User: What is the target, and where does the binder sit on it? I am starting from a 94-residue minibinder.

Target: MRHYEIILMIHPDKSEIVSNMIDQYKNVILINNKGIIHRVEDWGRRSLAYPIKKLYKAHYVLLNIEVSCKTIFELESLFKFNDDIIRNMIIRRKKAVTDLSPIMQIKDEPIDIVSDRVNYYNKTKLNI

Starting binder: GRPRELFSEEFYERYADDFMPDFENPPVAEYFLRANAEAGGASPADTEEAIRAQKEVAEAYARGDPDAHRKAVEFLKLLSEKGVLSPEDLEVPQ

Predicted starting complex, target first:
Amino acid sequence: MRHYEIILMIHPDKSEIVSNMIDQYKNVILINNKGIIHRVEDWGRRSLAYPIKKLYKAHYVLLNIEVSCKTIFELESLFKFNDDIIRNMIIRRKKAVTDLSPIMQIKDEPIDIVSDRVNYYNKTKLNI
Amino acid sequence: GRPRELFSEEFYERYADDFMPDFENPPVAEYFLRANAEAGGASPADTEEAIRAQKEVAEAYARGDPDAHRKAVEFLKLLSEKGVLSPEDLEVPQ
């Protein structure tokens, strides 16, 4: 059993099926292969610097898993034959990663969104 | 051992644009580089050099720099030479 980190880039028009797609991979990991899932994060649709297959965005998903080498090869094959997955990126980790990623901790630029909401609060703060 | 020609200048020149999608979202690119550097045992100095190099390439693409492809090739070579990321860890479309 080894620790892997997987970043999936999924077709942006398939965002509605991402949850179901990821649940299917979870079953491959947990049920079929007795693996462990340490972290799953949905990073949403994000812009690309230049187009991949004429796509200007991708839907990103992060997984941290603990599986055998056989299982990771099976997963890689499933990703490559899934037409909805544009790319996959797999990293071997030395230990389990369970903490919220920096991507999900974008509190400052979602804090720019929160700043916009704080600006909204400031406009209505006259009632406080 | 991987054959030397898989890490050659010609390899990177041929496939640089196919690898650069992994680095096209700046926060994700920095995360990916730090994760790979930690996994590969790259020094902190080499990791920061790789992140700075990625930002330079991203800026080149953003401004339409005619040299952006060459900068991408140099960036990918830097990753491999410094042990931040190897070509085996990148998806090569066929």

Advisor: The target is the small ribosomal subunit protein bS6 from Enterobacterales. The site spans its strands and neighboring loops and helices, mixing nonpolar side chains with charged ones, notably arginines. All structures here are computer models, and the effects on binding are predicted by scoring them rather than measured.

User: What does A35V do in the binder's second helix?

Advisor: Predicted affinity holds about level. Alanine grazes target E5, I91 and R93, while valine rests against I91 and R93 in a shifted pose, to no clear benefit. The start remains the working design, the best so far against which each step is compared.

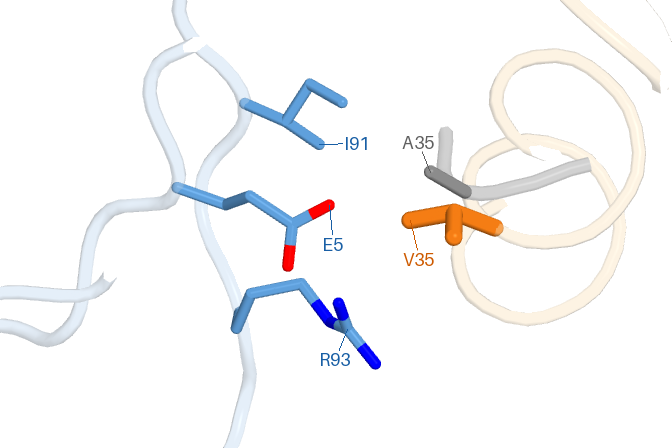
A35V, with the old side chain gray, the new one orange, and target E5, I91 and R93 blue. Each close-up shows one of several predicted models, with close polar atoms joined by dashes; the text follows the consensus of the predictions, so the two can differ.

User: And E91D, in the binder's tail?

Advisor: It scores about the same and is not kept. Glutamate only brushes target K80 and N88. The shorter aspartate lies near the like charge of target E76, apparently at little cost.

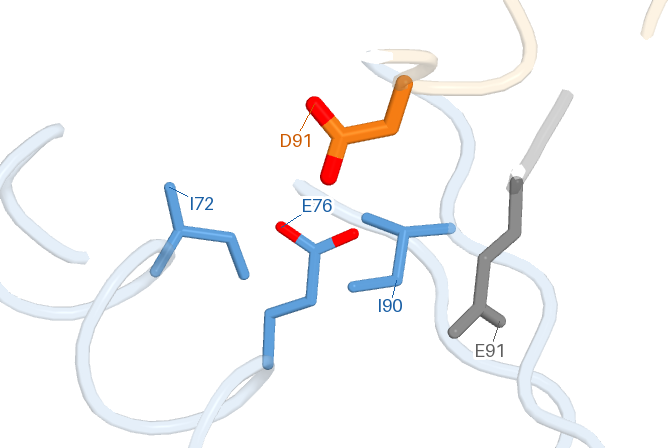
E91D near target I72, E76 and I90, with the old binder laid onto the new pose.

User: What about N25Q, in the loop after the first helix?

Advisor: Predicted affinity falls. Asparagine lies against target R46 and Y60, whereas the glutamine variant cannot be placed reliably. Both carry an amide, so the extra length may be the problem.

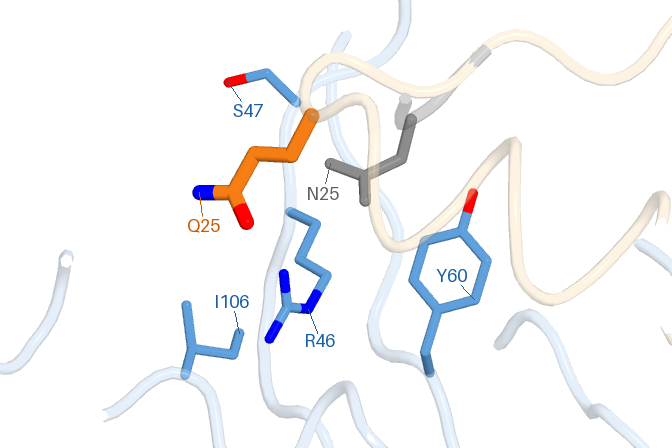
N25Q laid onto the earlier pose, beside target R46, S47 and Y60.

User: Suppose E24D and N25G come together?

Advisor: The pair scores below the working design. Binder E24 normally meets target L48 and Y50, and N25 meets R46 and Y60, but this variant's pose is uncertain. Trimming both side chains may remove support, though neither replacement can be blamed alone.

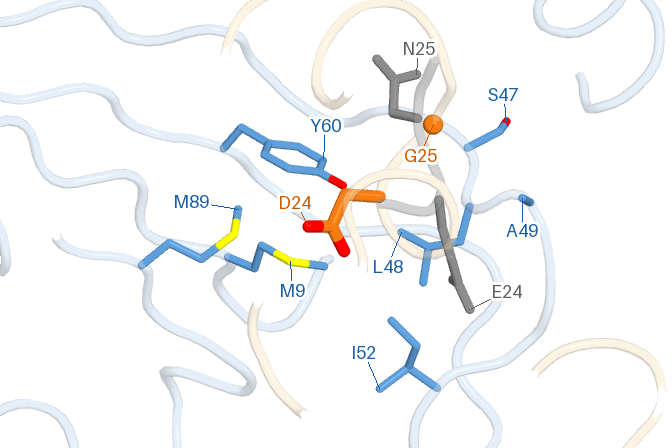
E24D and N25G among target residues including S47, L48, A49 and Y60.

User: How does F32I with Q94V fare?

Advisor: The modelled interface improves, and this becomes the working design. In the second helix, phenylalanine covers target M89 and I91; isoleucine covers I7 and M89 as the pose shifts. The binder's terminal glutamine has no stable partner, while valine touches target F73 and makes a backbone hydrogen bond to R2. Binder V92 also gains target F73 and E76, and the backbone of binder P93 bonds to target Y4. Better nonpolar fit or an anchored tail could each contribute, and this step does not separate them.

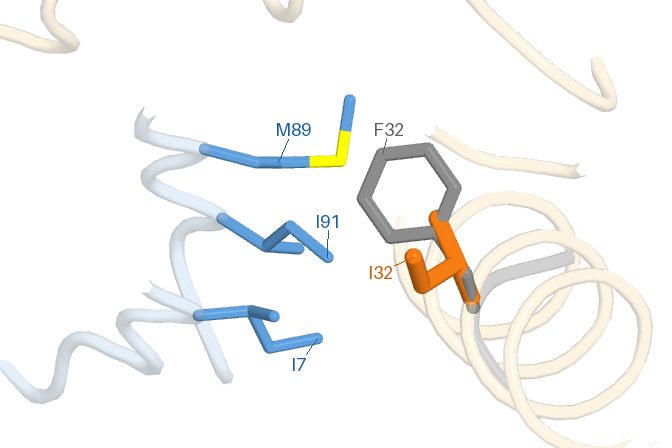
F32I beside target I7, M89 and I91.

User: What happens with V28E and A39I in the second helix?

Advisor: Predicted affinity falls sharply. Binder V28 sits against target W43 and Y60, while A39 only skims target I91, R92 and K94. The variant has no dependable pose. A charge against aromatic rings is a plausible cause, but the larger residue at 39 may matter too.

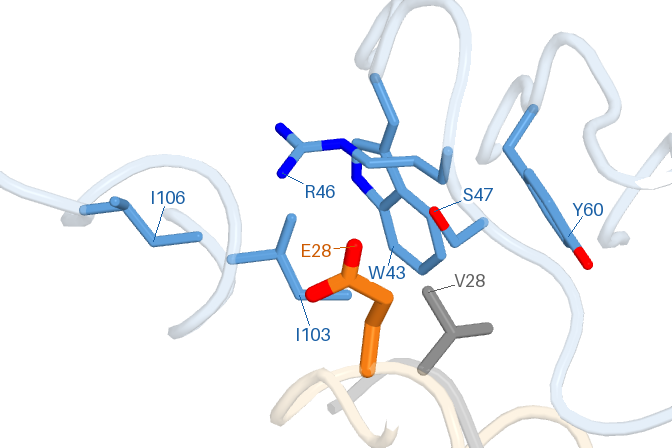
V28E with target W43, R46, Y60 and I103.

User: And N25L with A62L?

Advisor: The modelled interface deteriorates. Binder N25 contacts target R46 and Y60 and hydrogen-bonds to the backbone of S47. A leucine side chain cannot form that bond and finds no lasting partner. In the third helix, position 62 trades a faint touch on target A49 for faint ones on R117 and Y121. The pose shifts: binder F23 gains target A49, but P21 loses target I52 and R87, and D22 loses its salt bridge to R87. The missing amide is a likely contributor, though it is not isolated here.

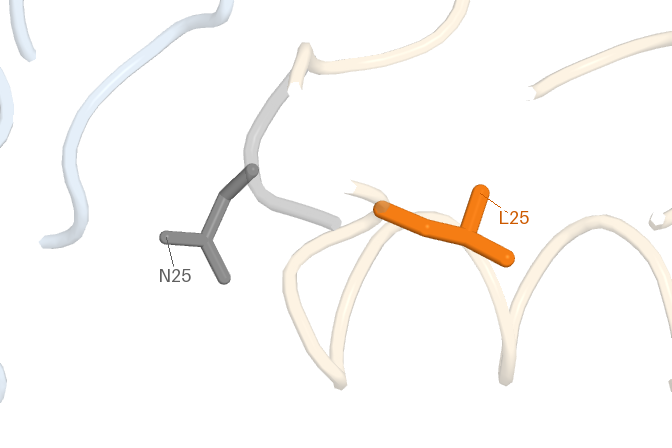
N25L, with the old binder laid onto the new pose.

User: What does M20E do in the first helix?

Advisor: It scores far below the working design. Methionine lies against target Y50 and bonds to it through the backbone; with glutamate, no reliable placement emerges. The ring probably suits a flexible nonpolar neighbor better than a carboxylate, which is costly to strip of water.

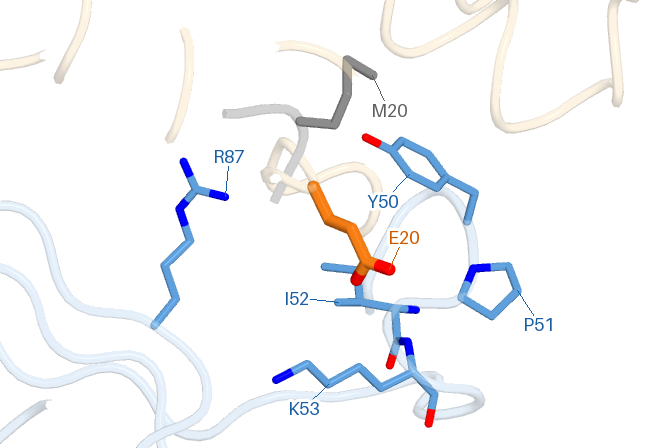
M20E laid onto the earlier pose, near target Y50, I52 and R87.

User: How about V28W?

Advisor: Predicted affinity falls steeply. Valine fits against target W43 and Y60, but tryptophan leaves the pose unresolved. Taken with the step containing V28E, this suggests a spot suited to something both small and nonpolar.

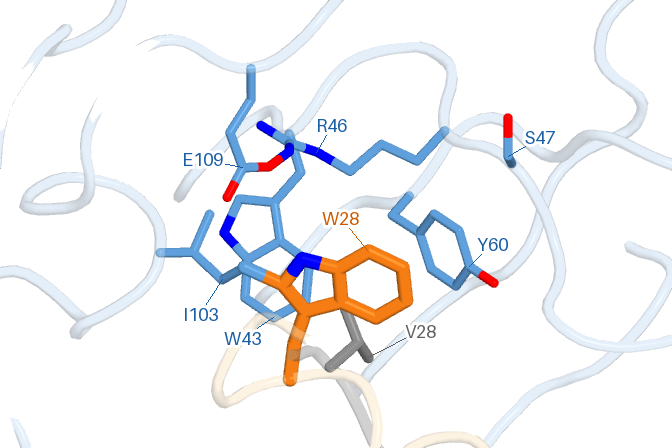
V28W with target W43, R46, Y60 and I103.

User: And D18E?

Advisor: The modelled interface is essentially unchanged, so D18 stays. Either residue bonds to target R87 through its backbone, which may explain why side-chain length matters little.

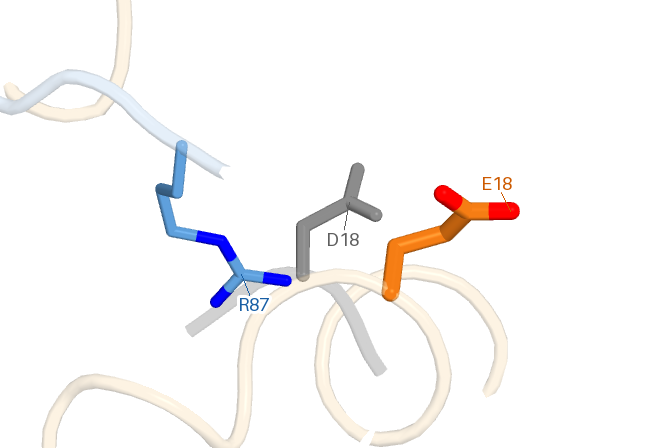
D18E beside target R87.

User: What comes of D22L?

Advisor: Predicted affinity rises greatly, making this the working design. Aspartate forms a salt bridge with target R87, whereas leucine settles against target M89. As the pose shifts, binder M20 gains target R87 but loses its backbone bond to Y50. Binder P21 moves from target I52 and R87 to M89, and the backbone of binder E88 bonds to target R92. Covering the nonpolar methionine seems worth more than the salt bridge, although the wider rearrangement may contribute.

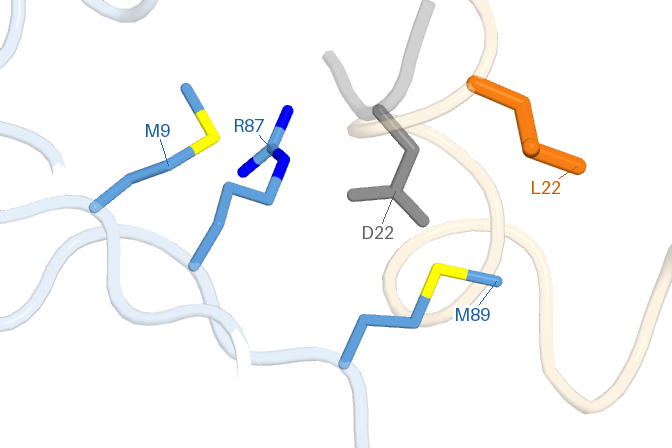
D22L with target M9, R87 and M89.

User: What about A62W?

Advisor: This replacement scores below the working design. Alanine and tryptophan both contact target Y50, so the bulk adds no new partner. Elsewhere, binder E91 loses target I72 and its salt bridge to R92. The local contacts do not explain that distant loss.

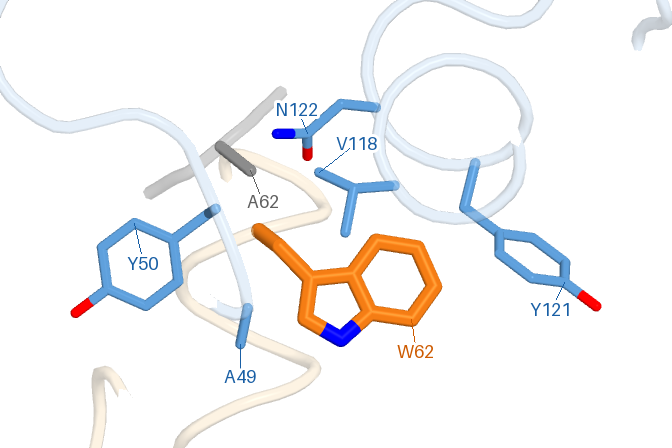
A62W near target A49, Y50 and Y121.

User: And E24A, at the end of the first helix?

Advisor: The modelled interface improves, and alanine joins the working design. Glutamate contacts target M9, Y50 and I52 and forms a salt bridge with R87. Alanine nestles against target L48 and Y50, keeps the backbone pairing with A49 and adds a backbone bond to Y50. The backbones of binder D17 and D18 now bond to target R87, and binder F19 reaches M89, while binder M20, P21 and F23 give up packing on target R87, M89 and Y50, respectively. A small, uncharged side chain may let the helix seat more comfortably.

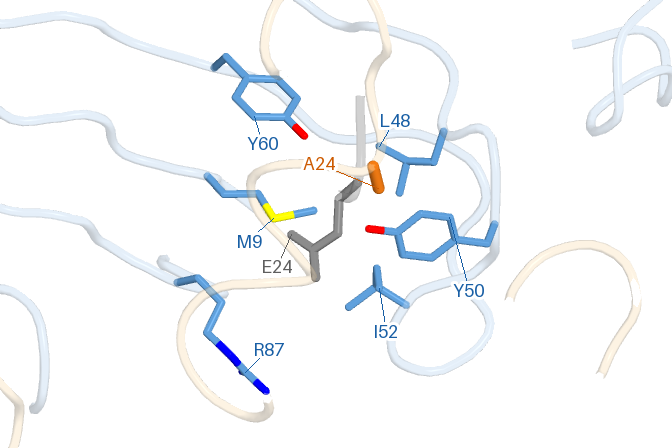
E24A with target M9, L48, Y50, I52 and R87.

User: How do P21D and E91V do together?

Advisor: Predicted affinity hardly moves, and neither is kept. Aspartate retains proline's contacts with target I52 and R87, loses M9 and adds a salt bridge to R87. Valine swaps target I72 for F73 while preserving contact with Y4 and I90, including the backbone pairing with I90. That pairing may matter more than the side chain.

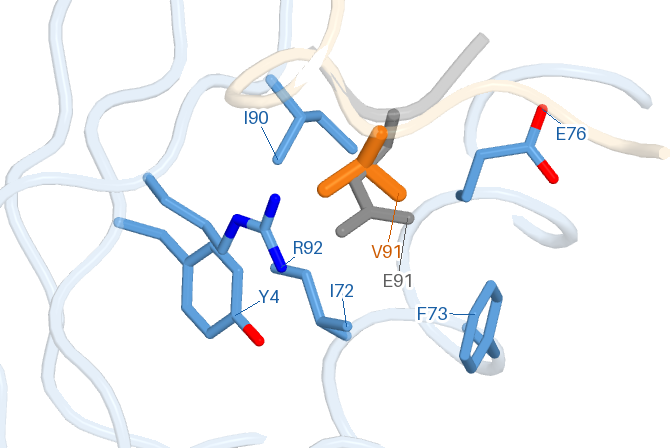
E91V among target Y4, I72, F73 and I90.

User: And P21D alone?

Advisor: It scores level with the working design, so proline stays. Contact with target M9 again gives way to a salt bridge with R87. Binder D18 also gains a salt bridge to that arginine, while D17 and D18 lose their backbone bonds to it. These trades appear to cancel, which also suggests that E91V is roughly neutral.

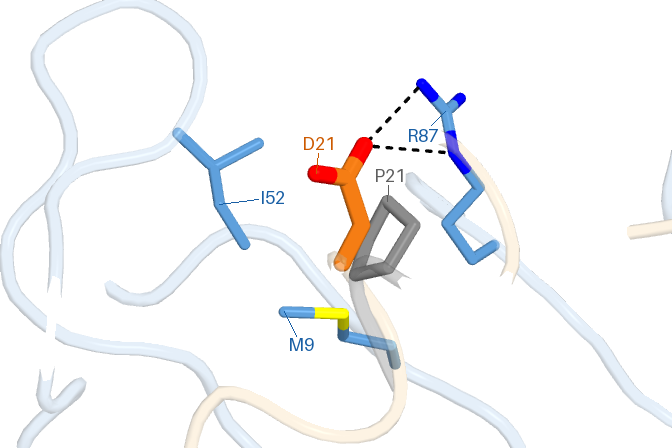
P21D beside target M9, I52 and R87.

User: What if V94Q restores the terminal glutamine?

Advisor: Predicted affinity stays much the same, and valine is retained. By now it only grazes target K80, and glutamine has no consistent contact. This hints that F32I drives the earlier paired gain, but the pose has changed since, so that remains uncertain.

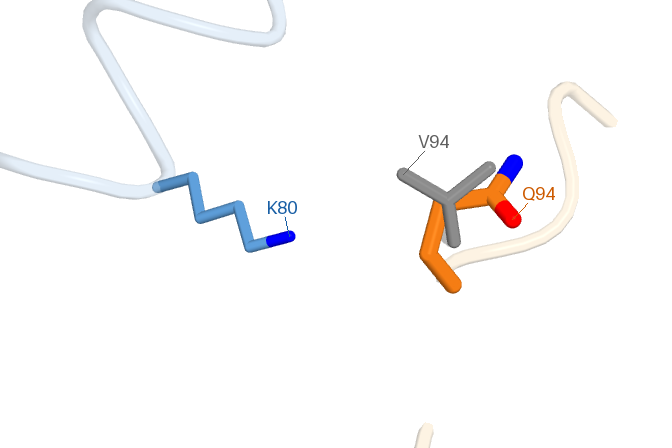
V94Q near target K80.

User: What does A62G do?

Advisor: The modelled interface neither improves nor deteriorates appreciably, so alanine stays. Both residues only skim target A49 and Y50, so the methyl group seems to add little.

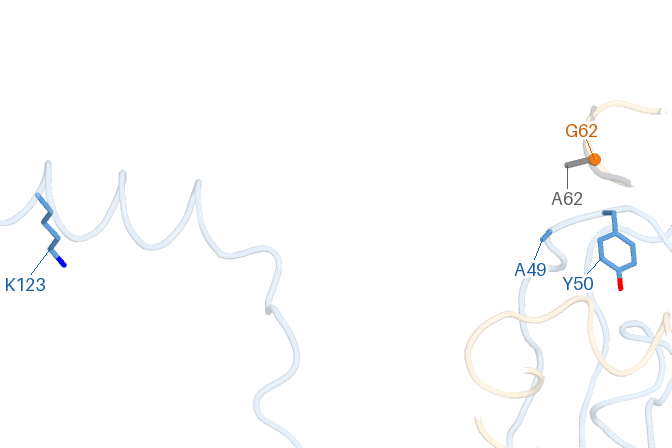
A62G with target A49, Y50 and K123.

User: Which design comes out best overall?

Advisor: The one carrying D22L, E24A, F32I and Q94V. It scores far above the start, and its interface is predicted with confidence.

Its sequence: GRPRELFSEEFYERYADDFMPLFANPPVAEYILRANAEAGGASPADTEEAIRAQKEVAEAYARGDPDAHRKAVEFLKLLSEKGVLSPEDLEVPV

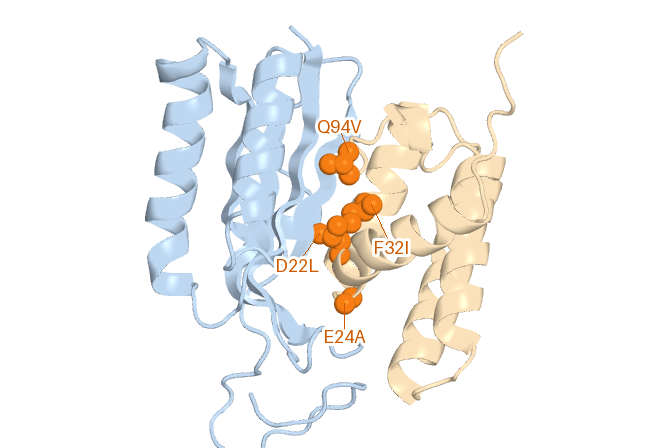
The whole final complex, with the target pale blue, the binder pale orange, and side chains that differ from the start as orange spheres.

User: So what does this target want from a binder?

Advisor: The predictions favor nonpolar side chains of suitable size over the target's strands: binder L22 and I32 on target I7 and M89, and a compact V28 against target W43 and Y60. Binder Y31, never varied, also lies against target I7 and W43 and hydrogen-bonds to E5 and R39.

Around target R46 to Y50, they favor methionine at binder position 20, alanine at 24 and asparagine at 25. Backbone bonds hold binder D17 and D18 to target R87, and binder D89 and E91 to target R92 and I90. The side chains tried at binder 18 and 91 make little difference.

The predictions argue against negative charge at 20, bulk and probably charge at 28, replacing the asparagine at 25, and large residues at 62. Salt bridges to target R87 offer no predicted advantage at binder 21, and at 22 and 24 the nonpolar leucine and alanine score above them.